The starting design is a 120-residue nanobody that lies against a STAS domain-containing protein from Marinagarivorans, using its CDR loops and part of its framework. All structures and binding outcomes here are a model's predictions, not laboratory measurements.

Target sequence: MSQSVELELPENLTVAHVQALHEQLETLVDDKKNDSIIAHAKDVRRVDTAGLQLLLVAKEAAKERQISWVWDEPSDVLVGGARLLGMHTKLDIQ

Starting nanobody: QVQLQESGGGLVQAGGSLRLSCAASGRTSSIILMAWFRQTPGKEREFVAAIELKDGGELYADSVKGRLTISRGNAKNTVSLQMNVLKPDDTAVYYCAALTYYRGRYSLYWGQGTQVTVSS

Co-folded model of the target and the binder:
Amino acid sequence: MSQSVELELPENLTVAHVQALHEQLETLVDDKKNDSIIAHAKDVRRVDTAGLQLLLVAKEAAKERQISWVWDEPSDVLVGGARLLGMHTKLDIQ
Amino acid sequence: QVQLQESGGGLVQAGGSLRLSCAASGRTSSIILMAWFRQTPGKEREFVAAIELKDGGELYADSVKGRLTISRGNAKNTVSLQMNVLKPDDTAVYYCAALTYYRGRYSLYWGQGTQVTVSS
Repeated sequence: MSQSVELELPENLTVAHVQALHEQLETLVDDKKNDSIIAHAKDVRRVDTAGLQLLLVAKEAAKERQISWVWDEPSDVLVGGARLLGMHTKLDIQ
Repeated sequence: QVQLQESGGGLVQAGGSLRLSCAASGRTSSIILMAWFRQTPGKEREFVAAIELKDGGELYADSVKGRLTISRGNAKNTVSLQMNVLKPDDTAVYYCAALTYYRGRYSLYWGQGTQVTVSS
């Protein structure tokens, strides 16, 4: 059985908040029923480099498991931040 | 085209504070983020912080979080970097940057840089 799962990214993608998100992401990428993750990112407002690295690691883990990753409405700080840090190609974020 | 002018650099003792400012001119309506980078001789530029001009979303390098604060300035298209509890390792040339998006194209513009020197 395959499914598409929706992930609501929080306003804060900072080191203080990444533990819960990390656990959530591990659960999503380890579930063999998931074949697609839709990342809703319009509310992301506060980010640090740990938060961006977590998203990259999660997206790469999803790729290894043949889970597609789709960005939905990513905020300017997320898209622009990824670009400033040279992560935008690996994150496939526009 | 976007032009950027930094100010506020200088010499300060460890533990001290400085406030850097950057003003953008030119085609500023296309700017989505303004940012600070820093560079020591012989190393690549290091990201410090960025802020959305429109919505105020912020991004920080982990190494500076809590000590350096980016904010939008009082004047339009101006950003500041408040630098507190400065350490000798913060010594660098600090560059303002502007990321623009216009008709599907991103461009990155740089200021001249301002020197910050932190003495022990």

Numbering is sequential along each chain, with no antibody scheme applied. Binder E58 and Y60 form backbone hydrogen bonds along target R45, V47 and T49. Nearby, binder D62 hydrogen bonds to target T49 and A50, and binder K65 forms a salt bridge with target D48.

Binder L33, F37, F47, L59, L99 and Y106 cover a helical stretch of the target from V77 to L85. Binder E52 hydrogen bonds to the backbone of target D76 and V77, close to the negative charge of D76.

## Trial 1: position 57

With G to R at position 57, in CDR2, the design comes out behind in the prediction. Glycine only grazes target R45 and V77. Arginine contacts both, along with S75, and hydrogen bonds to the backbone of K42 and V44. However, it brings a positive charge beside target R45, and the salt bridge from binder K65 to target D48 disappears. These costs may outweigh the added contacts.

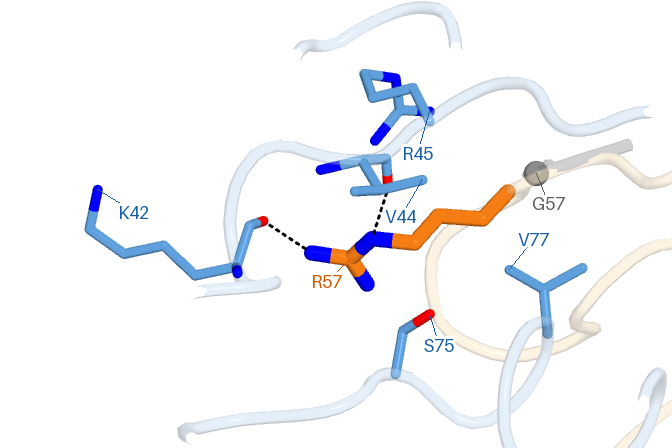
G to R at position 57 near target K42, V44, R45 and V77, with the old side chain gray, the new one orange and target residues blue. In every panel, a dashed line is a polar contact in that particular model; some don't hold up in repeat predictions, and the text doesn't count them.

## Trial 2: positions 32, 57 and 59

Combining I to L at position 32, G to R at 57 and L to Y at 59 makes the design much less likely to bind, by the model. Binder L59 normally nestles among target V47, D48, L52 and G81, while I32 just brushes target D76. The variant cannot be placed reliably, so its contacts offer no explanation and no single substitution can be blamed.

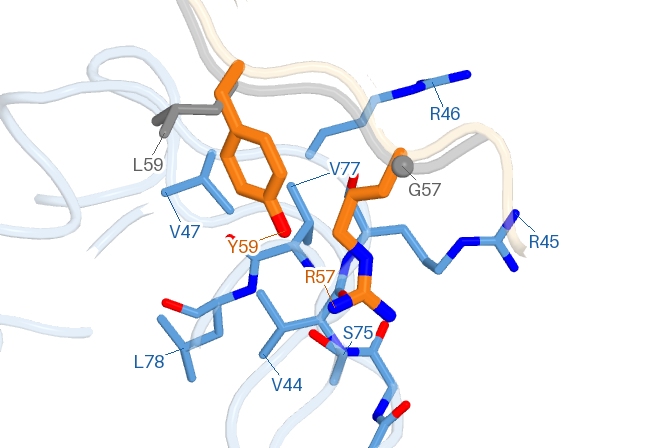
L to Y at position 59 and G to R at 57, laid onto the earlier pose near target R45, V47 and V77.

## Trial 3: positions 52, 59 and 99

E to Y at position 52, L to S at 59 and L to Q at 99 together rank far lower. The model settles on no dependable pose. The leucines that met target V47 and L52, and G80 and R83, both become polar. Lost hydrophobic contact is a plausible cause, but it cannot be separated from the change at binder position 52.

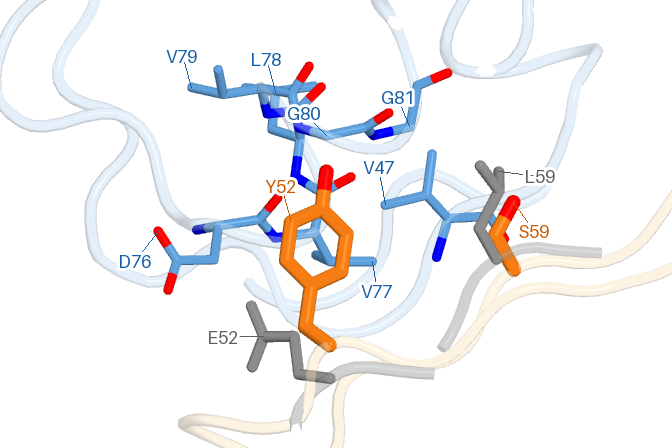
L to S at position 59 and E to Y at 52, laid onto the earlier pose near target V47, D76, V77 and G81.

## Trial 4: position 33

L to F at position 33, in CDR1, is predicted to be very harmful. Leucine rests against target V77 and G80, whereas the phenylalanine variant has no trustworthy placement. Both side chains are hydrophobic, so the ring's size or shape may be the difficulty.

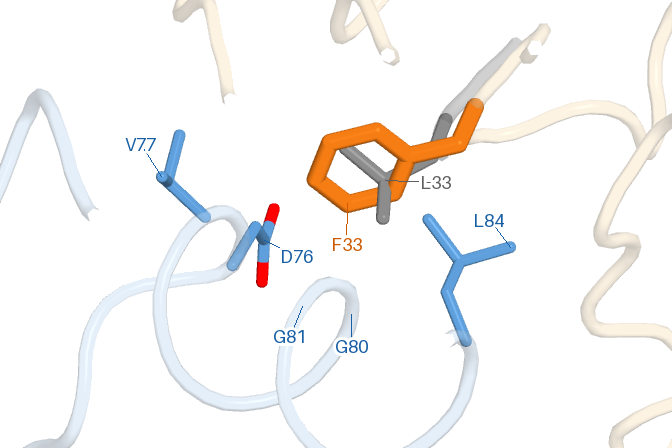
L to F at position 33, with target D76, V77, G80, G81 and L84.

## Trial 5: position 58

The design ranks higher with E to W at position 58, in CDR2. Tryptophan keeps the backbone hydrogen bonds to target R45 and V47 and adds side-chain contact with T14 and R46. A broad ring suits the flat, charged end and long stem of an arginine, which may explain the gain even as binder E52 loses its hydrogen bonds to target D76 and V77. W58 enters the working design, the best so far and the basis for comparison.

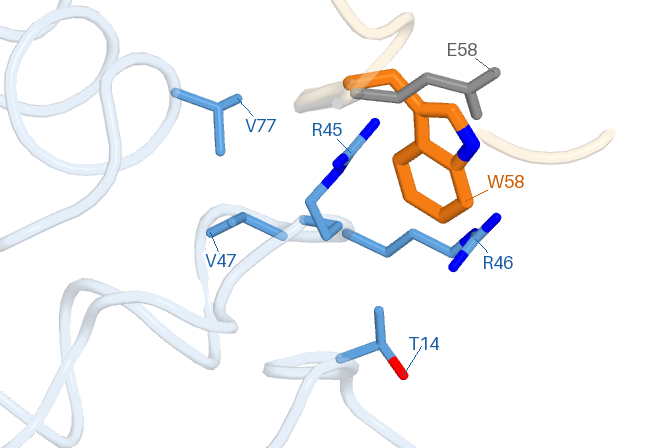
E to W at position 58, with target T14, R45, R46 and V47.

## Trial 6: position 57

G to A at position 57 is predicted to be helpful. Alanine's methyl group sits against target R45 and V77, which glycine hardly reaches, and binder D55 gains a salt bridge with R45. Alanine probably fills a small gap without arginine's bulk or charge, and may also stiffen the loop. The working design now carries A57 and W58.

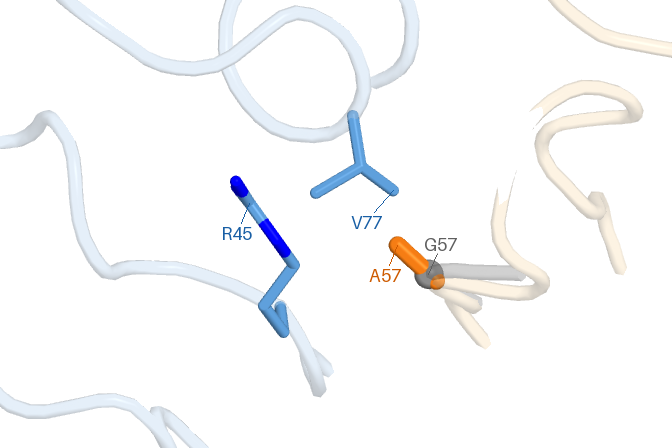
G to A at position 57, with target R45 and V77.

## Trial 7: position 58

W to Q at position 58 comes out far behind in the prediction. The backbone hydrogen bonds survive, but contact with target T14 and R46 goes, as does the salt bridge from binder D55 to target R45. Binder E52 regains its hydrogen bonds, evidently without compensating. The tryptophan side chain seems to contribute much beyond the backbone pairing.

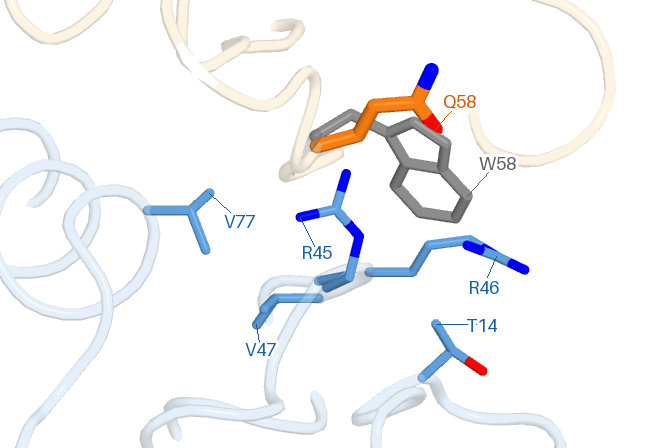
W to Q at position 58, with target T14, R45, R46 and V47.

## Trial 8: position 58

After W to D at position 58, the design is less likely to bind, by the model. Aspartate keeps the backbone pairing and forms a salt bridge with target R46, but does not reach T14. Opposite charge may explain why it loses less than glutamine, though the broad ring still serves better. W58 stays.

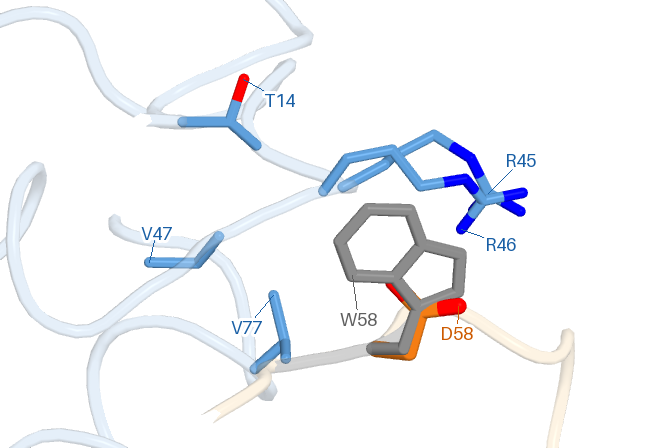
W to D at position 58, with target T14, R45, R46 and V47.

## Trial 9: positions 58, 59 and 108

W to G at position 58, L to V at 59 and L to I at 108 are jointly predicted to be very harmful. Glycine gives up the contact with target T14 and R46. The shorter valine still meets target V47 and G81 but misses L52 and L85. Binder position 108, in CDR3, only skims target L84 either way. Removing tryptophan probably contributes, though the shares are unknown.

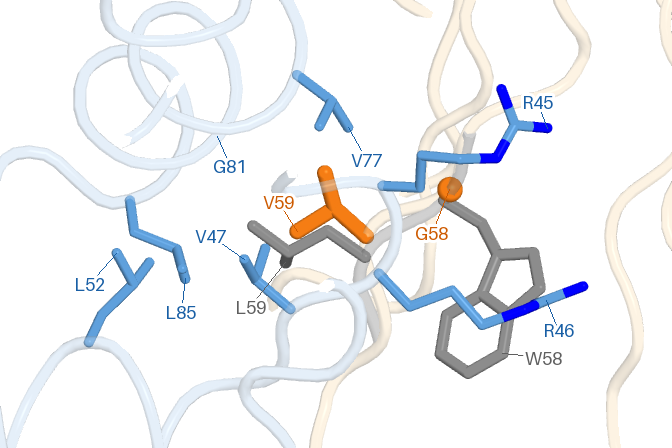
W to G at position 58 and L to V at 59, with target R46, V47, L52 and L85.

## Trial 10: positions 59, 106 and 108

The design ranks much lower with L to I at position 59, Y to I at 106 and L to M at 108. Binder I59 trades target L52 and L85 for V77, I106 still meets target R83, and M108 reaches target L84. Binder D62 loses some hydrogen bonding to target T49. Isoleucine, like valine, branches near the backbone and may fit position 59 poorly, but neither is tested alone.

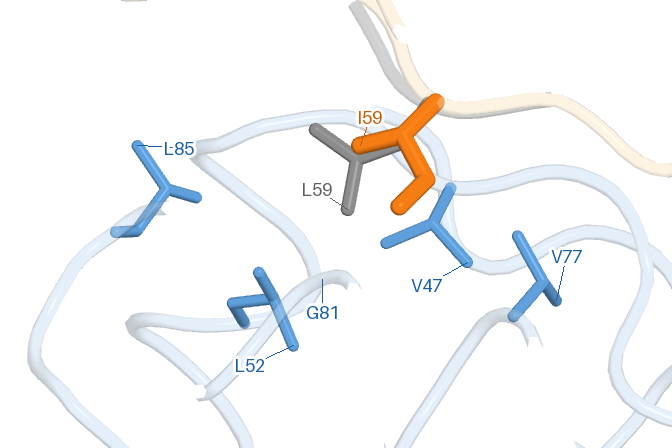
L to I at position 59, with target V47, L52, V77, G81 and L85.

## Trial 11: positions 32, 52 and 59

I to L at position 32, E to D at 52 and L to F at 59 together come out ahead in the prediction. Binder L32 gains steady contact with target D76, and F59 keeps leucine's contacts while adding target D48. Binder D52 remains near the like charge of target D76, but binder K54 now forms a salt bridge with D76. Binder D62 loses some contact with target T49 and A50. No substitution can take sole credit, and all three join the working design.

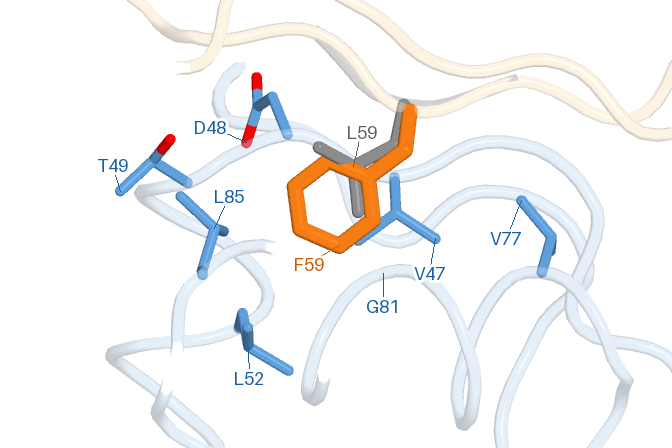
L to F at position 59, with target V47, D48, L52, G81 and L85.

## Trial 12: position 32

L to A at position 32 leaves the ranking about the same. Alanine loses leucine's contact with target D76, which therefore seems to contribute little. The working design keeps L32.

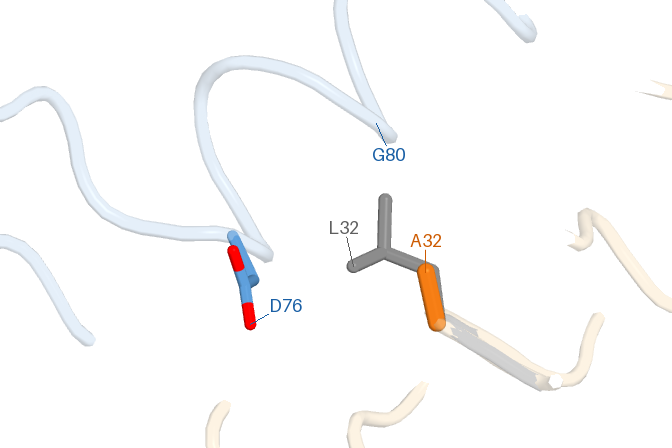
L to A at position 32, with target D76 and G80.

## Trial 13: position 33

By the model, L to N at position 33 makes binding far less likely. Asparagine makes only faint contact with target V77, G80 and their neighbours, and binder L99 loses contact with target L84. Taken with the phenylalanine result, this suggests a site that needs both nonpolar character and a particular shape.

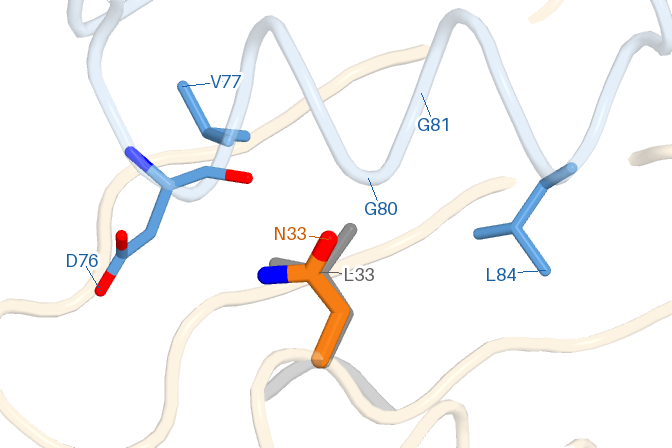
L to N at position 33, with target D76, V77, G80, G81 and L84.

## Trial 14: position 59

F to L at position 59 is predicted to be harmless, with no clear gain either. Leucine retains target V47, G81 and L85 but drops D48 and L52, while binder D62 recovers a hydrogen bond to target T49. The ring alone is thus unlikely to explain the gain in trial 11. F59 remains in the working design.

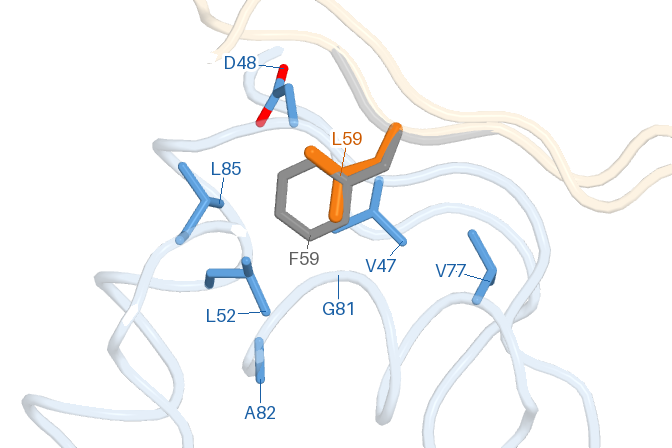
F to L at position 59, with target V47, D48, L52, G81 and L85.

## Trial 15: position 33

L to R at position 33 falls far behind in the prediction. No reliable pose emerges, so new contacts cannot be read. A long, charged side chain probably suits the surface at target V77 and G80 poorly, even with acidic D76 nearby.

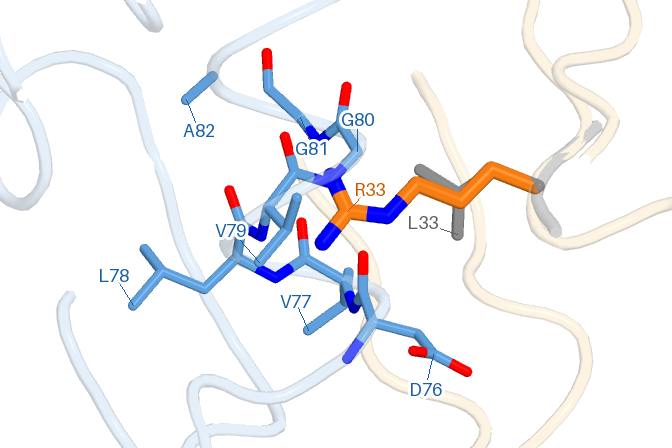
L to R at position 33, laid onto the earlier pose near target D76, V77, G80 and G81.

## Trial 16: positions 32, 52 and 106

With L to Y at position 32, D to S at 52 and Y to L at 106, the design ranks far lower. Binder Y32 adds a hydrogen bond to target D76, S52 makes no steady contact, and L106 still meets target R83. However, binder K54 loses its salt bridge with target D76, and binder L99 loses target R83 and L84. These indirect losses may explain the drop, but cannot be assigned to one substitution.

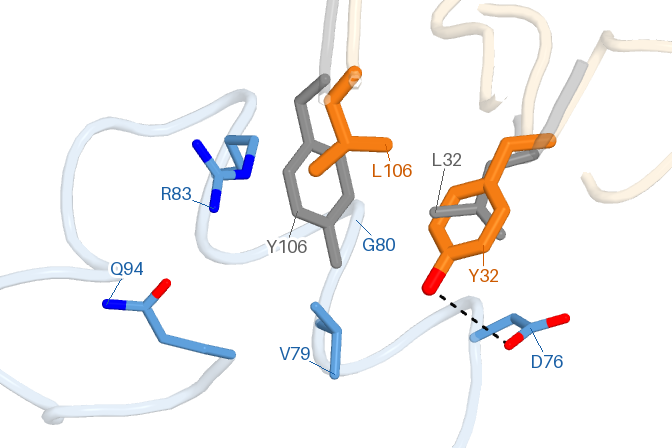
L to Y at position 32 and Y to L at 106, with target D76, G80 and R83.

## What the predictions favor

The best design overall is the one from trial 11, carrying L32, D52, A57, W58 and F59. It ranks far higher than the start, and the model is confident in its interface.

Final nanobody: QVQLQESGGGLVQAGGSLRLSCAASGRTSSILLMAWFRQTPGKEREFVAAIDLKDGAWFYADSVKGRLTISRGNAKNTVSLQMNVLKPDDTAVYYCAALTYYRGRYSLYWGQGTQVTVSS

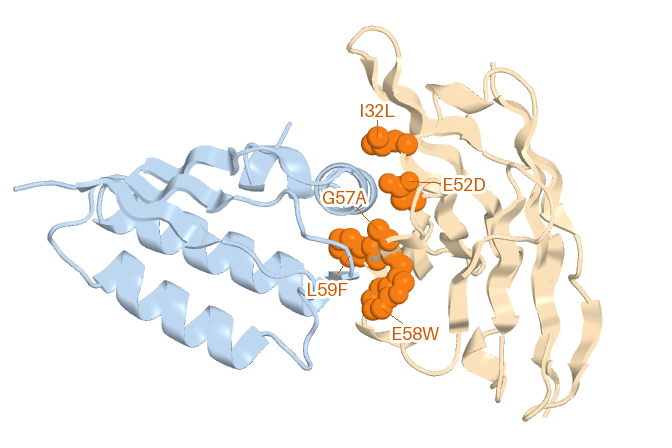
The final complex, with the target pale blue, the binder pale orange and side chains that differ from the start as orange spheres.

Along the target's strand, the predictions favor backbone pairing through binder positions 58 and 60, a broad aromatic side chain at 58 against target T14 and R46, and a small nonpolar one at 57. Position 59 accepts leucine or phenylalanine between the strand and the helices.

On the helical face, they favor leucine at binder position 33, against target V77 and G80. Binder F37, F47, L99 and Y106 cover target R83 to L85, and binder K54, D55 and K65 pair with target D76, R45 and D48, though none of these binder residues is tested alone. Position 32 tolerates alanine as well as leucine.

The predictions argue against arginine at binder position 57, glutamine or aspartate in place of W58, and phenylalanine, asparagine or arginine at 33. Tyrosine, serine, valine and isoleucine at 59, and replacements for Y106, appear only in losing combinations, so the case against them is less certain.